# Mutating a minibinder against a polyketide cyclase family protein

The target was Polyketide cyclase / dehydrase and lipid transport, possibly a single domain of it.

Target sequence: MPDRAASFDVKACEVRYYGPHRLIPGRVTGVVRVIVEESFMGNLSRYHLDLKVKADVGSVPAAQVRTALLGHAAHQLNRLKARHTDRLPVAAE

Starting binder sequence: SVARRAKRIIARHLRRNPLVSRSTMLELISMLKRLAARQKSKKDRMIVLHFISFFEAMIDEFLGPGDGNKPRMSMDPNAQ

Computed backbone of the complex, before any changes:
């Protein structure tokens, strides 16, 4: 029975802190904390991950920098979801 | 259960290494591969391999061989 389907949900995504890059104007670095919940074969898992994120925000107003970092994190998490789904081990019987 | 044991290994490792990095993810994967190698059941081995797959995908997406410094998408497409 090929029950390889997995659910993958981002439950929370929060910028913990950020600051300007020391050398590159218009770039910020920050740490985004994410909570990811995953289900596979009846097993529910929850991961608390602190991810380093960089964003080039040169023309973005300062009030929107936090939103820019979250957008980059969300984009990368969507790519992670797709990549993980493609990499899932299949029961090759 | 093997899932509970794998989750405990993961939770402990992430607690000791709060910022995700290539080296700490590779270490975690190694620990999980050892757990998978001890499983006699194909079902149990698949469960552990699933956890491994997640962290391998993490490395590929966030922590690639280029040390994770690759440029990020800009909100301003004209920015250099």
């Amino acid at each position: 029975m090929p029950d390889r389907a997995a659910s993958f949900d981002v439950k929370a995504c929060e910028v913990r802190y950020y600051g300007p890059h020391r050398l590159i104007p218009g770039r910020v670095t920050g740490v985004v904390r994410v909570i990811v919940e995953e289900s596979f074969m009846g097993n529910l898992s929850r991961y608390h991950l602190d991810l380093k994120v960089k964003a080039d925000v040169g023309s973005v107003p300062a009030a929107q920098v936090r939103t820019a970092l979250l957008g980059h994190a969300a984009h990368q998490l969507n790519r992670l979801k797709a990549r993980h789904t493609d990499r899932l081990p299949v029961a090759a019987e | 259960s093997v899932a509970r044991r794998a989750k405990r290994i993961i939770a402990r490792h992430l607690r000791r290494n709060p910022l995700v990095s290539r080296s700490t993810m590779l270490e975690l994967i190694s620990m999980l591969k050892r757990l998978a190698a001890r499983q006699k059941s194909k079902k149990d081995r698949m469960i552990v391999l699933h956890f491994i797959s997640f962290f391998e995908a993490m490395i590929d997406e966030f922590l690639g061989p280029g040390d994770g410094n690759k440029p990020r998408m800009s909100m301003d497409p004209n920015a250099q």

All structures and outcomes were computed rather than measured, with each effect judged by comparing predicted interfaces.

## Trial 1: Position 62

Isoleucine went in place of the binder's Phe62, which lay in helix 3 against target Leu51, Gln76, Leu77 and Leu80. With this mutation, contact with the target was predicted to strengthen, and the variant replaced the starting design as the parent for subsequent trials. Ile62 kept all those neighbours except Leu77, suggesting that a smaller, branched side chain fitted this mostly hydrophobic patch more comfortably.

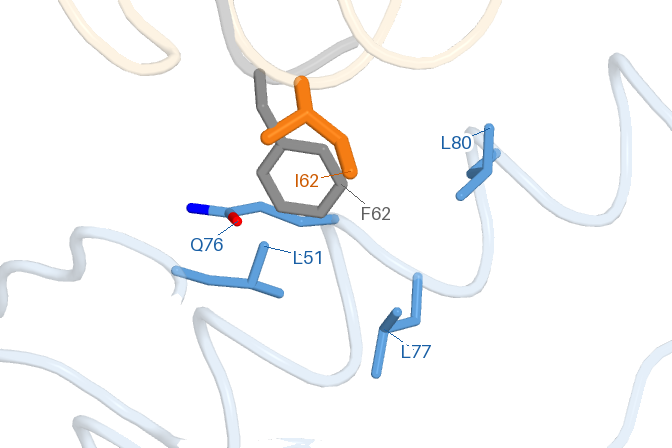
Isoleucine in place of Phe62, with the old side chain gray, the new one orange, and target Leu51, Gln76, Leu77 and Leu80 blue. Only one of the repeated predictions is pictured each time, with dashes for its possible hydrogen bonds; the description keeps to bonds found in a majority of the models.

## Trial 2: Position 50

Phenylalanine went in place of His50, a helix 3 residue that hydrogen-bonded to target Glu38 and touched target Phe40 and His84. Compared with the parent, it produced far looser predicted binding. The variant could not be placed reliably, leaving its contacts unknown. Phenylalanine cannot replace histidine's side-chain hydrogen bond, so it may have left the acidic Glu38 without a partner.

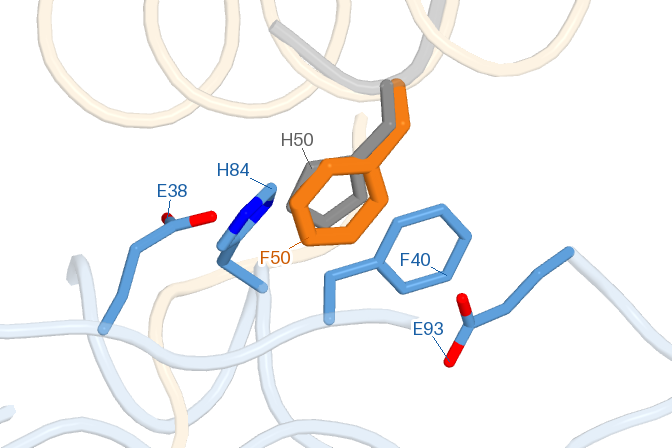
Phenylalanine in place of His50, overlaid on the parent's pose with target Glu38, Phe40, His84 and Glu93.

## Trial 3: Positions 46 and 51

Helix 3 received alanine in place of Met46, which had no stable target contact, and histidine in place of Phe51, which grazed target Ser45 and Tyr47. The pair came out about level with the parent in the prediction and was not kept. The binder shifted, Ala46 brushed target Phe40 and Met41, and binder His51 hydrogen-bonded to target Tyr47. That bond may merely have replaced one to water.

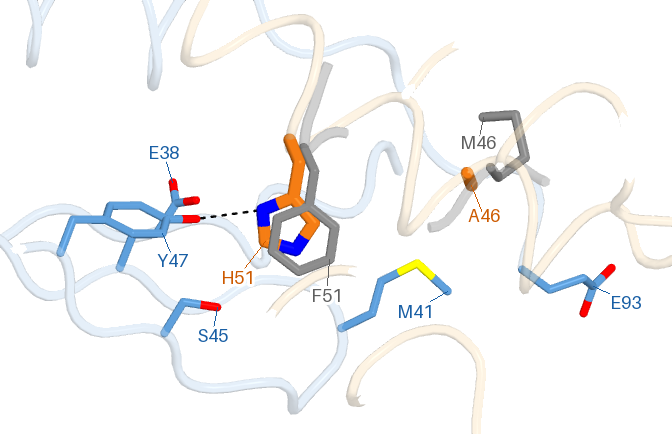
Histidine in place of Phe51 and alanine in place of Met46, with target Glu38, Met41, Ser45, Tyr47 and Glu93.

## Trial 4: Positions 51 and 71

Histidine in place of Phe51, beside target Ser45 and Tyr47, was now paired with valine in place of Pro71, a loop residue without a lasting contact. This sequence was predicted to bind more tightly and became the parent.

His51 lightly touched target Glu38, Ser45 and Tyr47, and Val71 grazed target Asp50. The pose shifted: binder Ser53 gained hydrogen bonds to target His84, while binder Ile10, Leu14 and Pro18 lost contacts with target Tyr47, Leu49 and Asp50, respectively. Removing proline may have freed the backbone to settle differently, although neither mutation was tested alone.

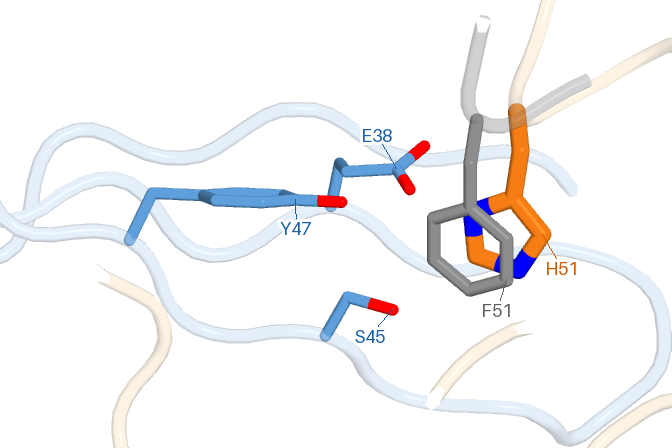
Histidine in place of Phe51, with target Glu38, Ser45 and Tyr47.

## Trial 5: Positions 60 and 74

Glutamate went in place of both Asp60 and Ser74. In helix 3, Asp60 touched target Arg83 and formed a salt bridge with target Arg87; in the binder's strand, Ser74 shared a backbone hydrogen bond with target His48. Predicted binding moved in neither direction, so the parent stayed. Glu60 bridged to Arg83 instead, and Glu74 kept the backbone bond while leaning on His48, apparently an even exchange.

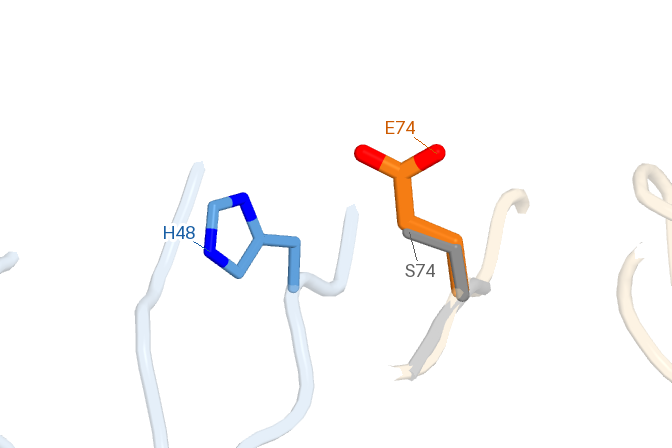
Glutamate in place of Ser74, with target His48.

## Trial 6: Positions 71 and 76

Lysine went in place of Val71, which grazed target Asp50, and alanine in place of Asp76, a loop residue holding target Arg46 through a backbone hydrogen bond and a salt bridge. With both applied, binding was predicted to weaken greatly. Neither new residue held a contact, the pose shifted, and binder Ser53 lost its bonds to target His84. Either mutation could have unsettled the strand lying between them.

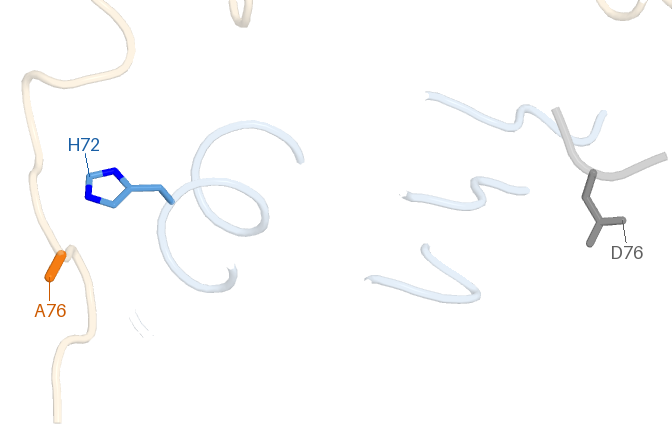
Alanine in place of Asp76, with target His72 and the parent overlaid on the variant's pose.

## Trial 7: Position 46

Proline went in place of Met46, which now rested against target Phe40 and Pro89. It produced predicted binding equivalent to the parent's and was not retained. Pro46 kept only the Phe40 contact. Proline often disrupts helices, so its tolerance suggested that this position demanded little.

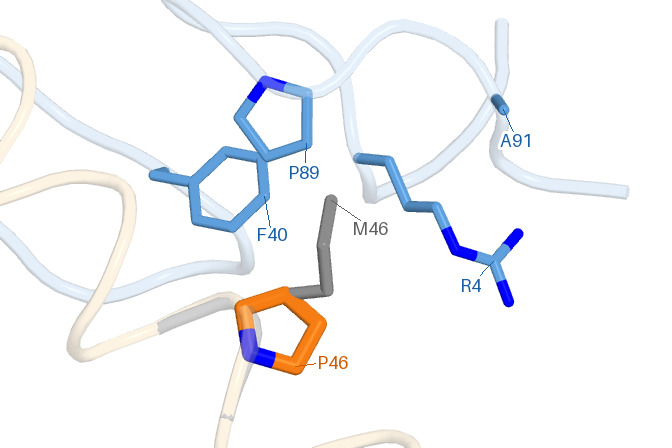
Proline in place of Met46, with target Arg4, Phe40, Pro89 and Ala91.

## Trial 8: Positions 55 and 61

Helix 3 received methionine in place of Phe55, which lay against target Tyr47, and alanine in place of Glu61, which touched target Leu80 and formed salt bridges with target Arg79 and Arg83. The variant came out ahead in the prediction and became the parent.

Met55 retained Tyr47, while Ala61 nestled against Arg79 and Leu80, with a backbone hydrogen bond to Arg79. Binder Met46 gained target Met41 and Ala91, and binder His50 exchanged target His84 and Leu88 for Pro89. Less bulk may have let the helix seat better, and exposed salt bridges often contribute little, but the two mutations' effects could not be separated.

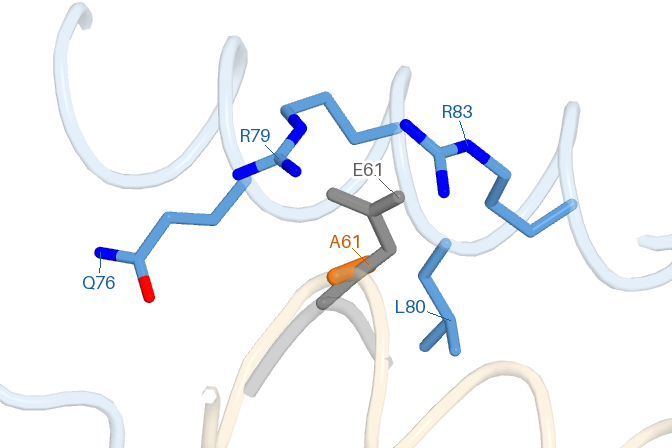
Alanine in place of Glu61, with target Gln76, Arg79, Leu80 and Arg83.

## Trial 9: Positions 57 and 73

Leucine went in place of Ala57, which faced target Arg83 and His84 from helix 3, and glutamine in place of Met73, a strand residue against target Tyr47 and Leu49. This sequence was predicted to bind far more loosely. Leu57 additionally reached target Arg87, but Gln73 held no contact and the binder shifted. Crowding between the helices, loss of the strand's hydrophobic anchor, or both could have been responsible.

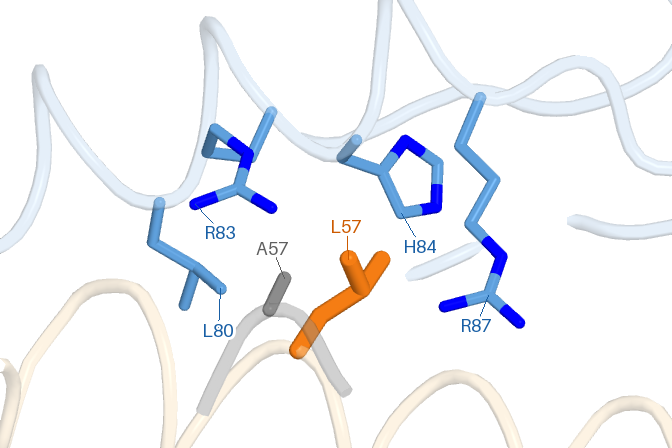
Leucine in place of Ala57, with target Leu80, Arg83, His84 and Arg87.

## Trial 10: Positions 10 and 57

Serine went in place of Ile10, which brushed target Tyr47 from helix 1, and phenylalanine in place of Ala57, beside target Arg83 and His84. Predicted binding went sharply downward. Ser10 had no stable contact, Phe57 added target Leu80, and binder Met46 lost target Phe40, Met41 and Pro89. The ring may have levered helix 3 away, though serine could also have weakened the binder's own fold.

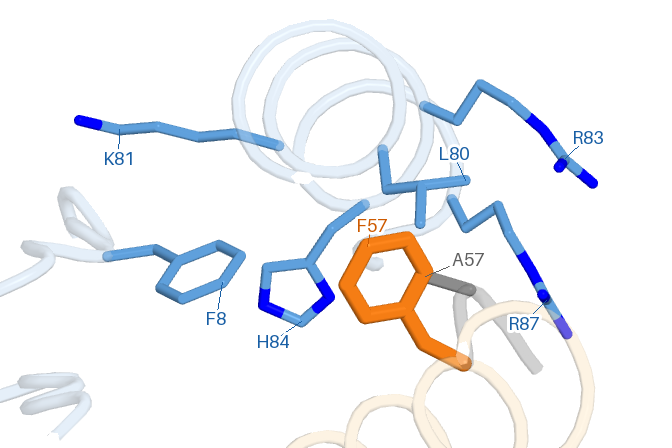
Phenylalanine in place of Ala57, with target Phe8, Leu80, Lys81, Arg83, His84 and Arg87.

## Trial 11: Positions 46 and 79

Alanine went in place of Met46, which touched target Phe40, Met41, Pro89, Val90 and Ala91, and valine in place of Ala79, near the binder's end against target Arg46. With these mutations, binding was expected to persist essentially unchanged, and the parent stayed. Ala46 kept Phe40 and Pro89, while Val79 added target Leu44. Methionine's wider reach was perhaps worth little, unless valine compensated.

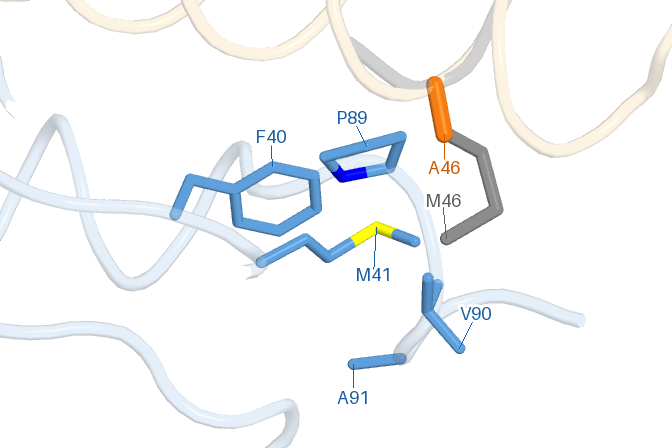
Alanine in place of Met46, with target Phe40, Met41, Pro89, Val90 and Ala91.

## Trial 12: Position 56

Glutamine went in place of Glu56, a helix 3 residue salt-bridged to target Arg87. It produced about the same modelled binding as the parent and was set aside. Gln56 still lay against Arg87 without the charge pairing. That bridge seemed dispensable, perhaps because binder Asp60 also paired with this arginine.

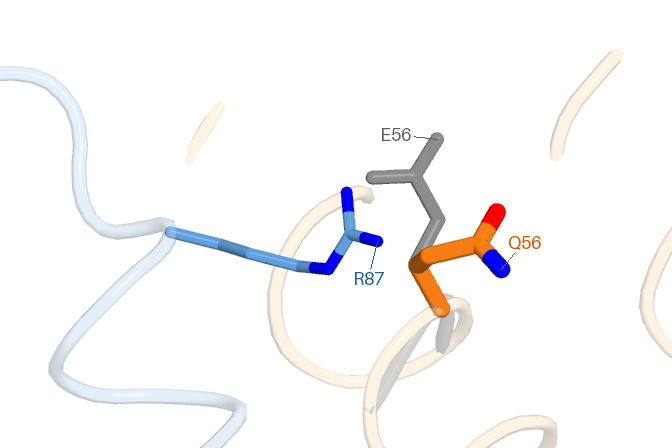
Glutamine in place of Glu56, with target Arg87.

## Trial 13: Positions 75 and 79

Glycine went in place of Met75, a strand residue against target Tyr47, and arginine in place of Ala79, next to target Arg46. The prediction put the variant level with the parent, which stayed. Gly75 only skimmed those target residues, the new arginine found no stable partner, and binder Asp76 lost its salt bridge. Binder Leu14 gained contact with Tyr47, possibly offsetting modest losses.

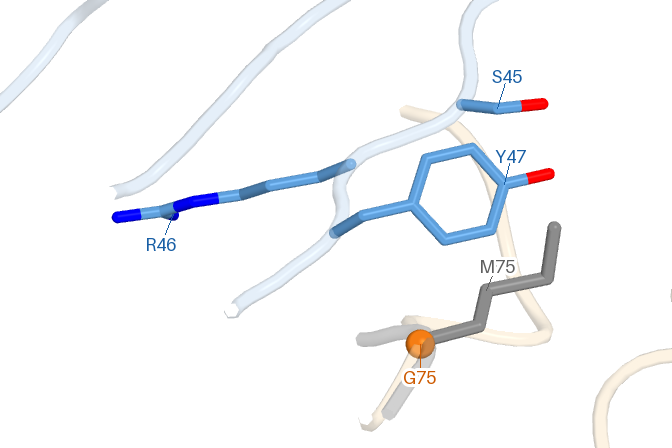
Glycine in place of Met75, with target Ser45, Arg46 and Tyr47.

## Trial 14: Positions 47 and 57

Helix 3 received threonine in place of Ile47, which grazed target Phe40 and Asn43, and aspartate in place of Ala57, against target Arg83 and His84. The modelled sequence bound much more loosely. Thr47 remained in light contact, while Asp57 gained a hydrogen bond to His84 and a salt bridge with target Arg87. Those gains did not explain the result. Partly burying a charge may have been costly, and both new residues tend to form helices less readily.

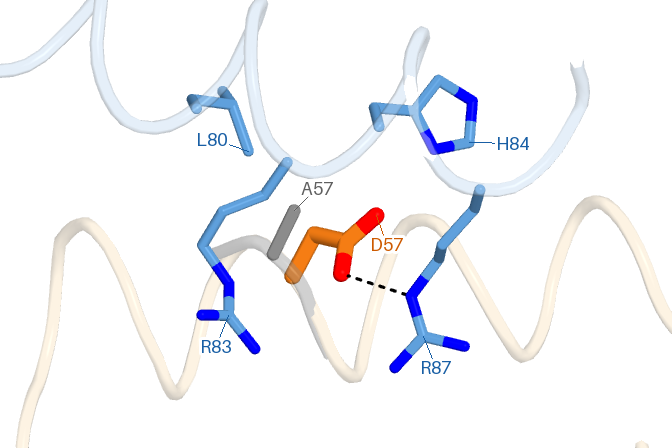
Aspartate in place of Ala57, with target Leu80, Arg83, His84 and Arg87.

## Trial 15: Position 74

Threonine went in place of Ser74, whose backbone paired with target His48. Predicted binding showed no clear movement, and serine stayed. Thr74 preserved the bond, and binder Met75 picked up target Ser45. Serine, glutamate and threonine probably behaved alike here because the main chain supplied the interaction.

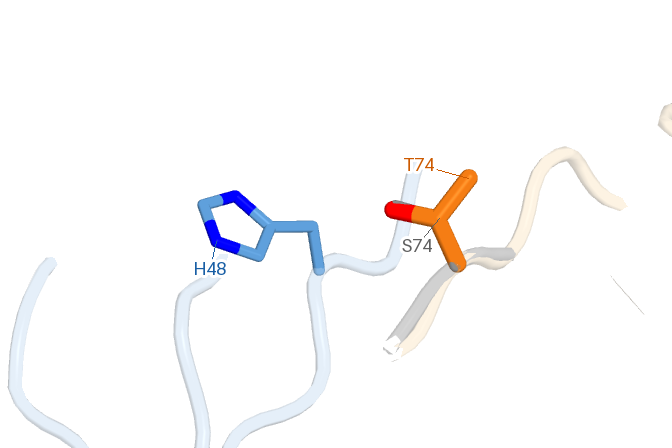
Threonine in place of Ser74, with target His48.

## Trial 16: Positions 61 and 71

Glycine went in place of Ala61, which touched target Arg79 and Leu80, and glutamate in place of Val71, near target Asp50. With both applied, binding was predicted to weaken substantially. Gly61 kept only the backbone bond to Arg79, and Glu71 made no lasting contact. As in trials 6 and 9, the pose shifted and binder Pro18 regained its earlier bond to Asp50. Glycine may have loosened the helix, or glutamate may have been repelled by Asp50.

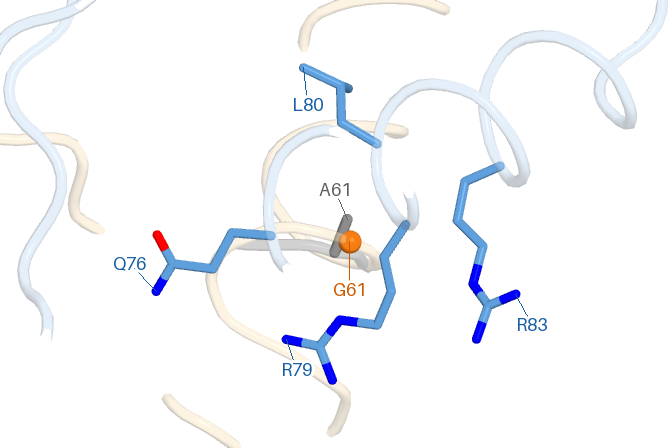
Glycine in place of Ala61, with target Gln76, Arg79, Leu80 and Arg83.

## Trial 17: Position 76

Tryptophan went in place of Asp76, the backbone and salt-bridge partner of target Arg46. It came out level with the parent in the prediction and was not adopted. Trp76 kept the backbone bond and lay against target Arg46 and His48. The negative charge thus appeared unnecessary, at least when packing replaced it.

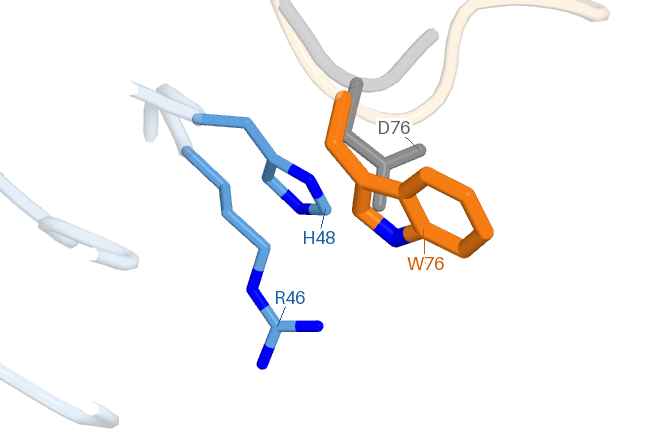
Tryptophan in place of Asp76, with target Arg46 and His48.

## What this target wants from a binder

The best design came from trial 8 and was predicted to bind far better than the start. It carried His51, Met55, Ala61, Ile62 and Val71.

Final binder sequence: SVARRAKRIIARHLRRNPLVSRSTMLELISMLKRLAARQKSKKDRMIVLHHISFMEAMIDAILGPGDGNKVRMSMDPNAQ

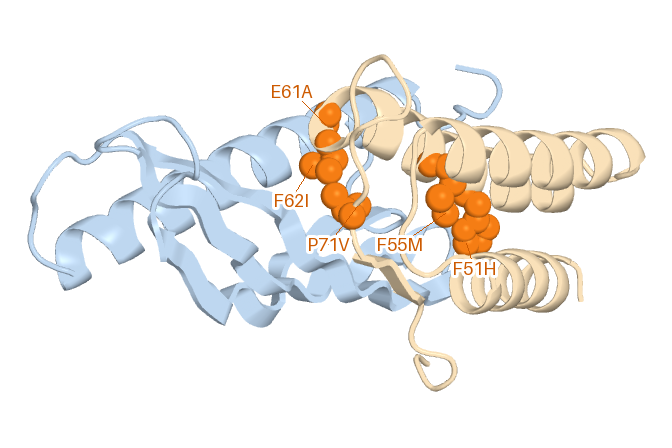
The final complex, with the target pale blue, the binder pale orange, and side chains differing from the start as orange spheres.

The predictions favored an interface carried by the binder's helix 3 and strand. On the helix, they favored a hydrogen-bonding histidine at 50 for target Glu38, and a compact hydrophobic residue at 62 for target Leu51. The best design also had Ser53 bonded to target His84, with hydrophobic Phe54, Met55 and Met58 covering target Tyr47, Leu49 and Leu80. Alanine appeared to suit 57 and 61, facing the target's helix, although that evidence came entirely from paired mutations.

Along the strand and adjoining loop, the predictions favored backbone pairing of binder positions 72, 74 and 76 with target Asp50, His48 and Arg46, accompanied by hydrophobic residues at binder positions 71 and 73. Binder positions 46, 56, 60, 74, 75 and 79 tolerated the replacements tried, and several salt bridges seemed expendable.

The predictions argued most directly against phenylalanine at 50. Larger residues at 57, glycine at 61, either charge at 71 and glutamine at 73 also looked worth avoiding, though each accompanied a second mutation that may have shared the blame.